# Reading a minibinder's interface with a bacterial Bro-N protein

The target is a bacterial Bro-N domain-containing protein, possibly one domain of it: MNNHIQLFENQQIRSVWDNEQEEWFFSIIDIVAVLTESADPKQYIKKMRSRDNELNLKWGTICTPVEMIAQDGKKRKIQAATMQGIFRIIQSIPSPKAEPFKMWWCSGW

The starting binder is a 91-residue helical minibinder: ESNVEEILDFIEKLLDGGFPKAAELLALLRMKMADKMMRKIKKLIKKIKKDDDDDDNEDLLEELEKMYRKAKKRKKMFRRMLKKIKRKRKQ

This is the structural model for those sequences.
Amino acid sequence: MNNHIQLFENQQIRSVWDNEQEEWFFSIIDIVAVLTESADPKQYIKKMRSRDNELNLKWGTICTPVEMIAQDGKKRKIQAATMQGIFRIIQSIPSPKAEPFKMWWCSGW
Amino acid sequence: ESNVEEILDFIEKLLDGGFPKAAELLALLRMKMADKMMRKIKKLIKKIKKDDDDDDNEDLLEELEKMYRKAKKRKKMFRRMLKKIKRKRKQ
């Protein structure tokens, strides 16, 4: 039951390199947890998708299950996204903690 | 492209302005972007050397090696920033 809380403290953001796609994939739940400091990042994601219709419609394209090492040390398929997918997700986070990313991303990308 | 120093400055401003988690995340993402560039360039260099049918590849290979070294330097700069941020968060 405490796995979600320990996720924040043990590993900030899980990532893996995919040779076939030539891309880094990042754990979506880890990104959301870090930026929102939500006690329940999975629920935060559900609410985020319900508020942002475009994000919800594109979720299948943005989110890809990728094998990573979970907090219990076992390999599991984790919902992950490329850097571009992460940027799209950050745009949908209304928290003031995400605002610095939005400002820089809009000006530099 | 010439924005590495500006990005590093922005990361410092985030850290000093009370957004250490955002600073750390941005440094991490930028480090991984540089790493991706290195991996893609290395693969392209290997592919070109494997196809040695084109004797005019010397100029292309030289430019790719230059790009690789530039990406490696960027990765090191962001990795150094990431370590700095992690040290400050533990203090």

The target's site has a nonpolar helical face (Ile31, Val34, Leu35, Met83, Pro100, Phe101, Trp104) beside strands that carry Trp17, Trp24, Phe26 and the acidic Glu22 and Glu23. The binder's helix 2 runs across both regions, while its helix 1 lies near target Pro100 and Trp104.

All structures and binding effects here are computed, so however plausible, they remain unmeasured predictions. Every swap is in the binder, and each mutant is built from and compared with the reference, the best design so far.

## Both ends of the contact surface

Problem: Binder Glu6 grazes target Trp104, and Arg39 rests on target Trp17. Does E6M+R39Q give better predicted affinity than the reference has?

Solution: No, far poorer affinity. The mutant has no reliable modelled placement on the target, so contacts cannot explain the result.

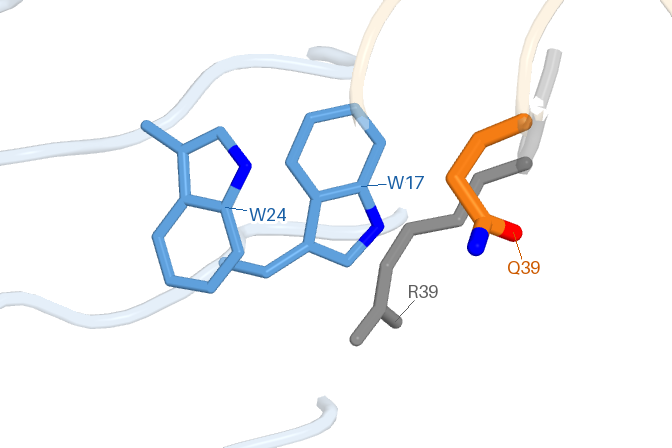
R39Q near target Trp17 and Trp24, with the old side chain gray, the new one orange and target residues blue. These views use one predicted model apiece and draw its polar contacts as dashes; some don't hold up in repeat predictions, and the text doesn't count them.

Problem: Binder Leu25 sits among target Ile13, Ile31, Leu35 and Phe101, while Lys86 skims target Gln12. Would L25F+K86S be a gain or a loss for predicted binding?

Solution: A loss. Phe25 trades target Leu35 for Ile86, and Ser86 holds no lasting contact. A rigid ring may suit this hollow less well than leucine, though either swap could be responsible.

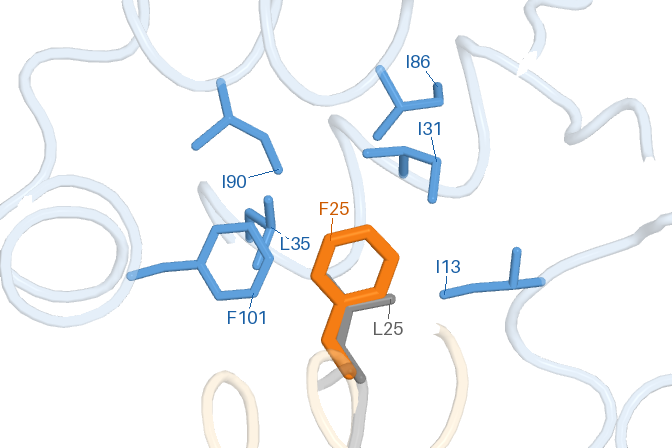
L25F among target Ile13, Ile31, Leu35, Ile86 and Phe101.

Problem: Binder Leu14 touches target Pro100, and Arg39 lies against target Trp17. Is L14F+R39Q predicted to improve our hit?

Solution: No, a large setback. Both new residues keep those partners, but the binder shifts, bringing its Ala34 and Arg74 against target Trp109. Both mutants containing R39Q fare badly, which casts suspicion on that swap.

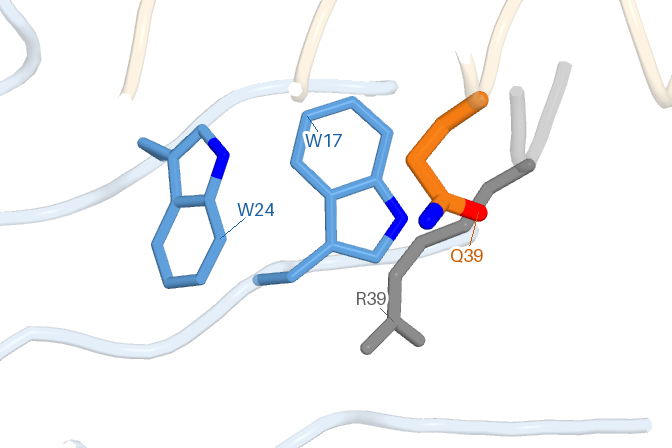
R39Q beside target Trp17 and Trp24.

Problem: Binder Phe10 meets target Pro100 and Trp104, and Phe19 also covers that proline. Does F10W+F19R raise predicted affinity?

Solution: No, affinity is poorer. Trp10 keeps both partners, while Arg19 leaves the proline and hydrogen-bonds to the backbone of target Lys97. Binder Lys21 loses its salt bridge to target Glu37, and Lys40 leaves target Glu22. The new bond may not repay these losses.

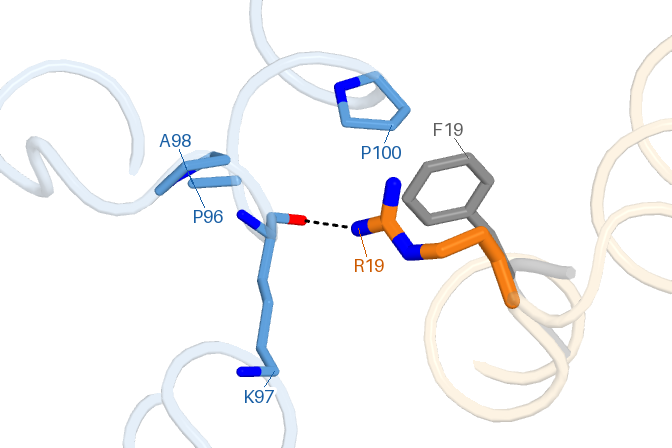
F19R near target Pro96, Lys97, Ala98 and Pro100.

## The target's aromatic side chains

Problem: Binder Leu26 contacts target Phe101, and Arg30 just brushes target Trp104. Would L26F+R30M be a predicted gain or loss?

Solution: Neither one. Phe26 keeps target Phe101, and both it and Met30 lean on target Trp104. Extra nonpolar contact here apparently adds little.

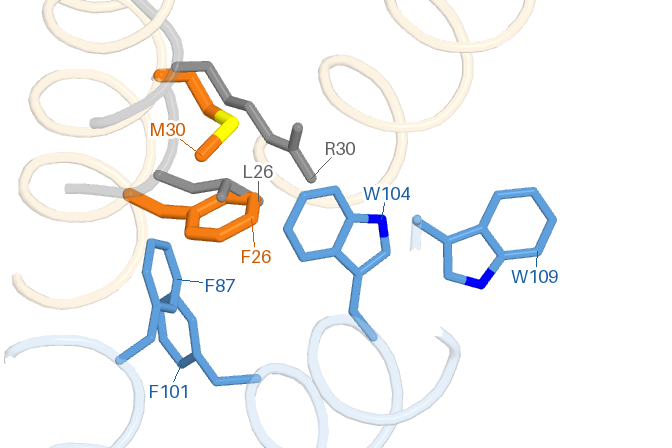
L26F+R30M beside target Phe87, Phe101, Trp104 and Trp109.

Problem: Binder Leu14 and Arg39 still touch target Pro100 and Trp17, respectively. Would moving to L14F+R39L improve the modelled hit?

Solution: No, a major setback. Both contacts persist and others form, but binder Asp35 loses its hydrogen bond to target Trp24. Arginine can lay a positive charge against tryptophan's ring, an attraction that neither leucine nor glutamine offers, and that may be what is missing.

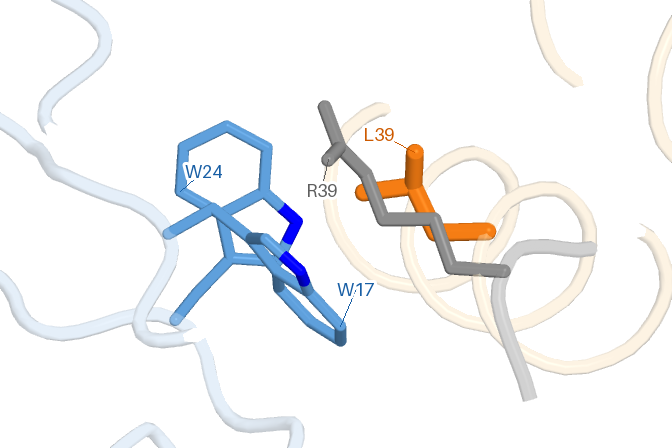
R39L next to target Trp17 and Trp24.

Problem: Binder Leu26 rests on target Phe101, and Leu29 on target Phe26 and Met83. Is L26W+L29V expected to have better affinity than the reference?

Solution: No, much poorer affinity. Trp26 spreads across target Pro100, Phe101 and Trp104, while the shorter Val29 no longer reaches target Phe26. The binder's Lys21 salt bridge and Lys40 contact also disappear. Enlarging one side chain while shrinking another may seat the helix unevenly.

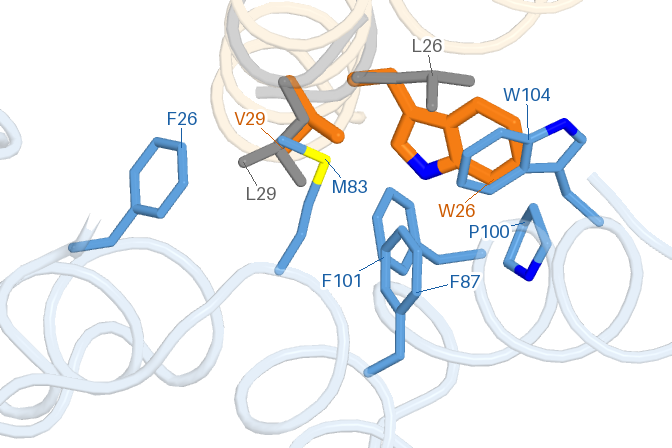
L26W+L29V among target Phe26, Met83, Pro100, Phe101 and Trp104.

## Along helix 2

Problem: Binder Lys36 touches target Trp17 and forms a salt bridge with target Glu23, while Lys40 meets target Glu22. Would K36R+K40R be a gain or a loss in computed binding?

Solution: A gain, and this mutant becomes the reference. Arg36 preserves the lysine's contacts. Arg40 adds a hydrogen bond to the backbone of target Glu22 and a salt bridge to Glu23. Arginine's broad charged tip can engage several acceptors at once, which probably suits this acidic edge, though neither swap is tested alone.

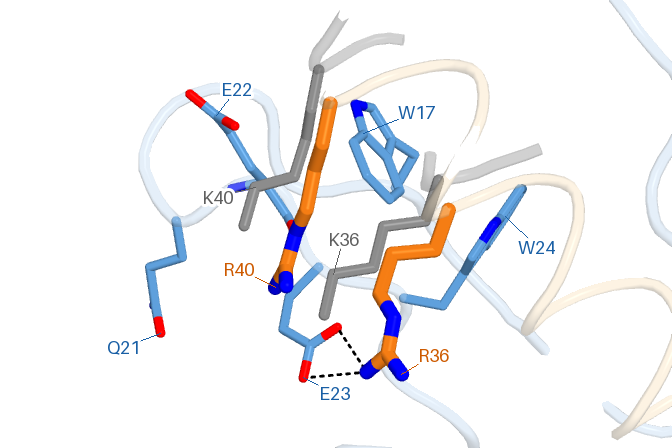
K36R+K40R facing target Trp17, Glu22, Glu23 and Trp24.

Problem: In the new reference, binder Lys21 touches target Val34 and pairs with target Glu9 and Glu37, while Arg39 remains on target Trp17. Is K21L+R39D a predicted improvement?

Solution: No, a severe setback. No dependable bound arrangement emerges, leaving no contacts to inspect. Aspartate may be repelled by the acidic edge, and once again a mutant lacking Arg39 fares badly.

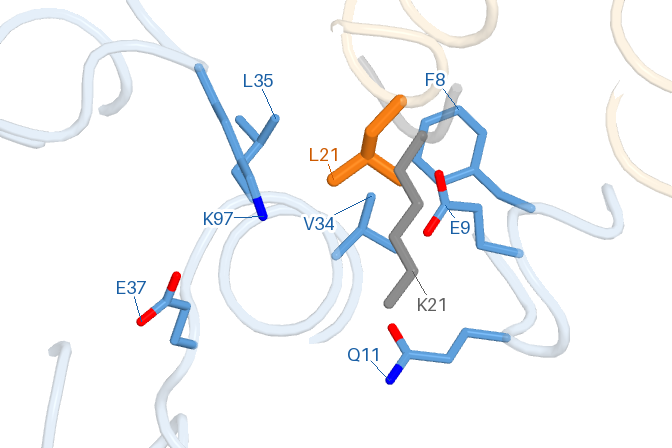
K21L near target Glu9, Val34, Leu35 and Glu37.

Problem: Binder Leu26 now touches target Phe101 and Trp104, and Lys43 forms a salt bridge with target Glu22. Does L26Y+K43H give better predicted affinity?

Solution: No, poorer affinity. Tyr26 extends to target Pro100, and His43 replaces the salt bridge with a hydrogen bond. The lost charge may matter, or tyrosine, like tryptophan, may be too large here.

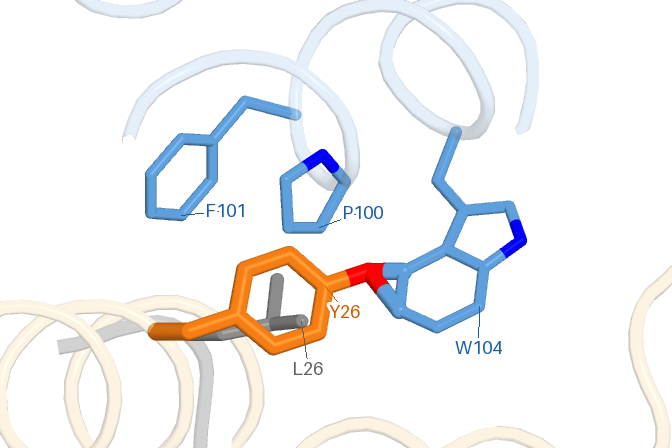
L26Y against target Pro100, Phe101 and Trp104.

Problem: Binder Leu26 lies against target Phe101 and Trp104, and Asp35 hydrogen-bonds to target Trp24. Would L26I+D35Q be a gain or a loss for modelled binding?

Solution: Neither one. Ile26 keeps both partners, and Gln35 touches target Trp24 without the bond. Binder Ile7 and Phe10 pick up target Trp109. The bond seems dispensable, or its loss is offset, so it probably does not explain the L14F+R39L result by itself.

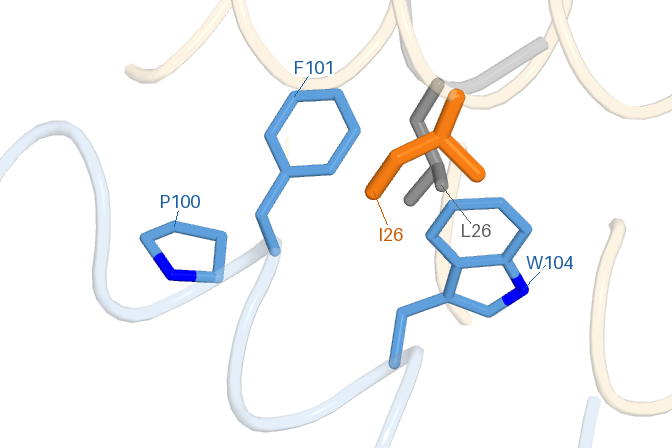
L26I beside target Pro100, Phe101 and Trp104.

Problem: Binder Lys21 contacts target Val34 and bridges to target Glu9 and Glu37, while Glu24 touches target Phe8. Would adopting K21A+E24R improve our hit in the predictions?

Solution: Yes, an improvement, and these swaps join the reference. Ala21 keeps only target Val34, while Arg24 leaves target Phe8 and hydrogen-bonds to the backbone of target Gln11. That bond may outweigh the lost salt bridges, since exposed ion pairs often contribute little, but the two swaps' effects cannot be separated.

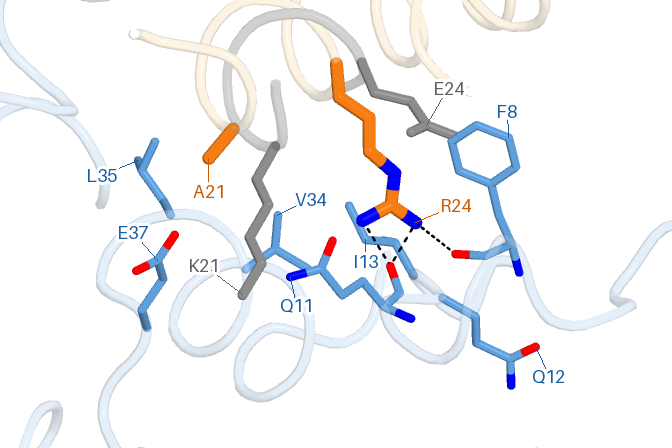
K21A+E24R near target Phe8, Gln11, Val34 and Glu37.

## The flanking helices and the strand edge

Problem: Binder Phe10 leans on target Trp104, and Lys86 on target Glu9. Does F10Y+K86R have better computed affinity than the reference?

Solution: No, about equal affinity. Tyr10 keeps target Trp104 and adds a hydrogen bond to the backbone of target Pro100, while Arg86 finds no stable partner. These changes may be minor or may cancel.

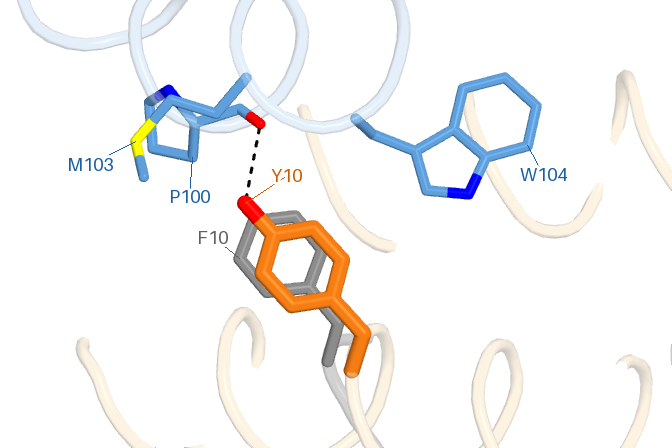
F10Y near target Pro100, Met103 and Trp104.

Problem: Binder Leu14 touches target Pro100, and Arg40 engages target Glu22 and Glu23. Would L14V+R40Y be a predicted gain or loss?

Solution: A large loss. Val14 still meets the proline, but Tyr40 makes no persistent contact, and binder Arg39 loses its contact with target Trp24. Giving up Arg40's charge and backbone bond is the likelier cause, although the smaller valine could contribute.

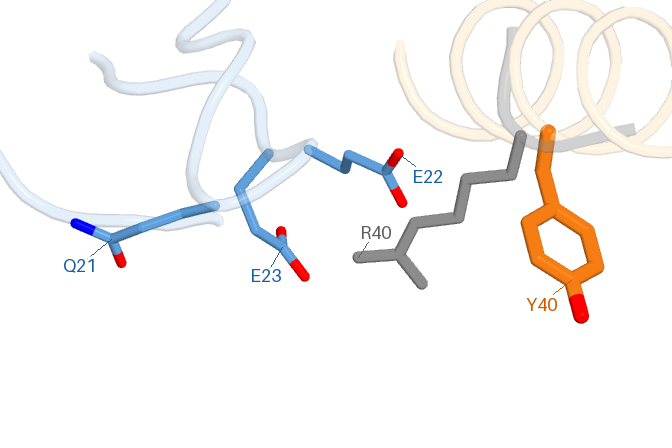
R40Y beside target Gln21, Glu22 and Glu23.

Problem: Binder Phe10 and Leu14 cover target Trp104 and Pro100, respectively. Is F10M+L14F expected to improve our hit?

Solution: No, it is a lateral change. Both new side chains keep those partners, suggesting that this patch accepts varied nonpolar shapes. L14F is tolerated here, which points further toward position 39 in the earlier mutants that paired them.

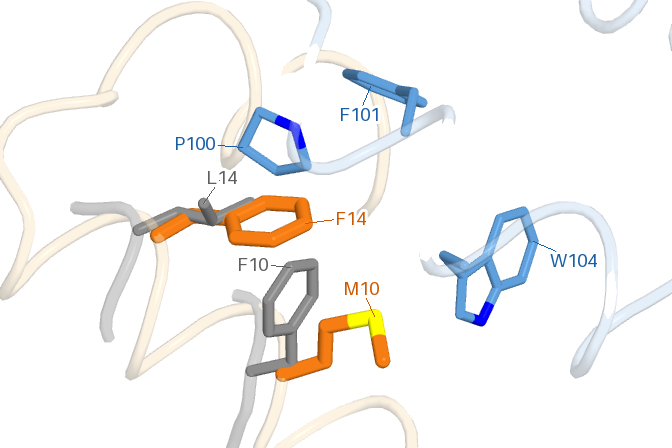
F10M+L14F against target Pro100, Phe101 and Trp104.

Problem: Binder Arg89 and Lys90, at the end of helix 3, have no regular target partners. Does R89K+K90L give better predicted affinity?

Solution: No, about equal affinity. Lys89 only grazes target Phe8 and Glu9, and Leu90 stays unengaged. These positions probably lie too far out to matter much.

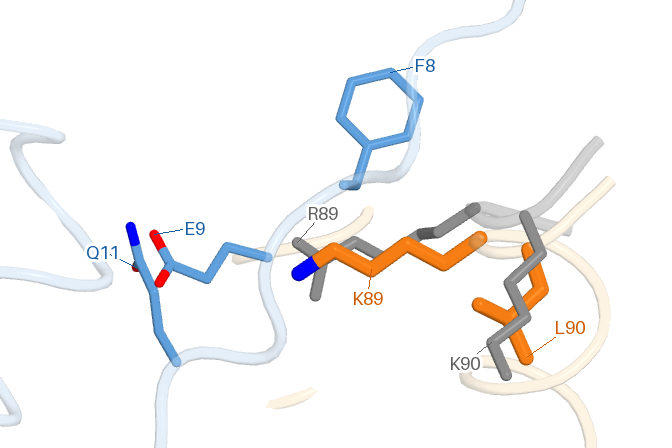
R89K+K90L near target Phe8, Glu9 and Gln11.

Problem: Binder Arg36 touches target Trp17 and Met83 and pairs with target Glu23, while Lys86 meets target Glu9. Would R36Y+K86L be a gain or a loss for predicted binding?

Solution: A heavy loss. The complex cannot be modelled with confidence, so contacts offer no explanation. Removing the positive charge beside target Glu23 is a plausible cause, but K86L may share the blame.

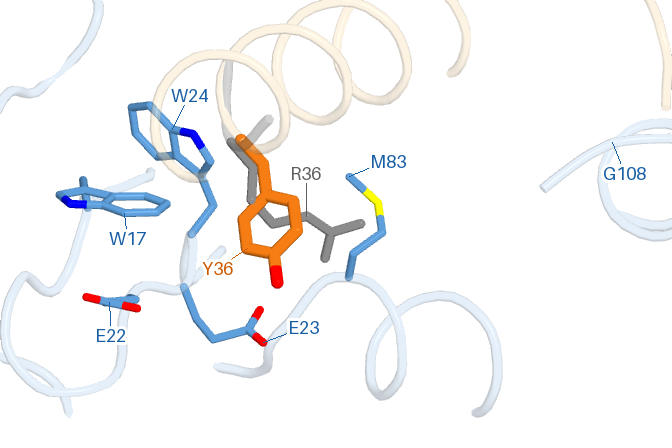
R36Y among target Trp17, Glu22, Glu23, Trp24 and Met83.

## What this target wants

The best design carries K21A+E24R+K36R+K40R, has a confidently modelled interface and is predicted to bind better than the start: ESNVEEILDFIEKLLDGGFPAAARLLALLRMKMADRMMRRIKKLIKKIKKDDDDDDNEDLLEELEKMYRKAKKRKKMFRRMLKKIKRKRKQ

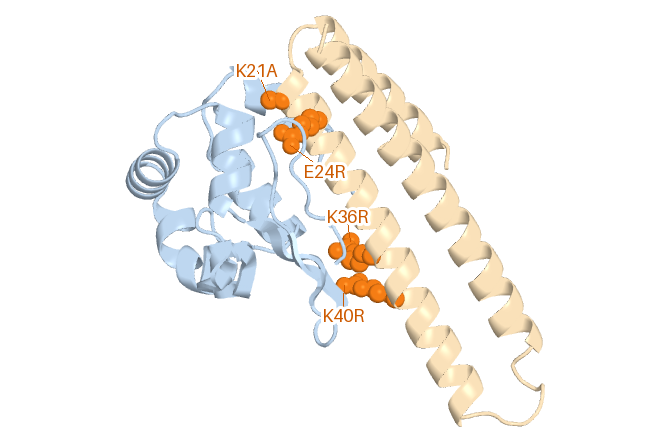
The whole final complex, with the target pale blue, the binder pale orange and the side chains that differ from the start as orange spheres.

Because swaps come in pairs, lessons about single positions are inferences. The predictions favor a nonpolar center on binder helix 2, with Leu25 against target Ile31, Leu35 and Phe101, and Leu29 against target Phe26 and Phe101. Binder position 26 accepts leucine, isoleucine or phenylalanine. On helix 1, position 10 accepts phenylalanine, tyrosine or methionine, and position 14 leucine or phenylalanine, with Phe19 in the next loop covering target Pro100.

Facing target Trp17, Trp24, Glu22 and Glu23, the predictions favor long, positive side chains: binder Arg36, Arg39, Arg40 and Lys43. At the other end of helix 2, they favor a small Ala21 together with Arg24, which reaches the target's backbone.

They argue against removing any of those four positive charges by the strands, above all Arg39, whose every replacement accompanies a large predicted loss. They also discourage phenylalanine at binder position 25, valine at 29, and tyrosine or tryptophan at 26, where added contact does not bring better predicted binding.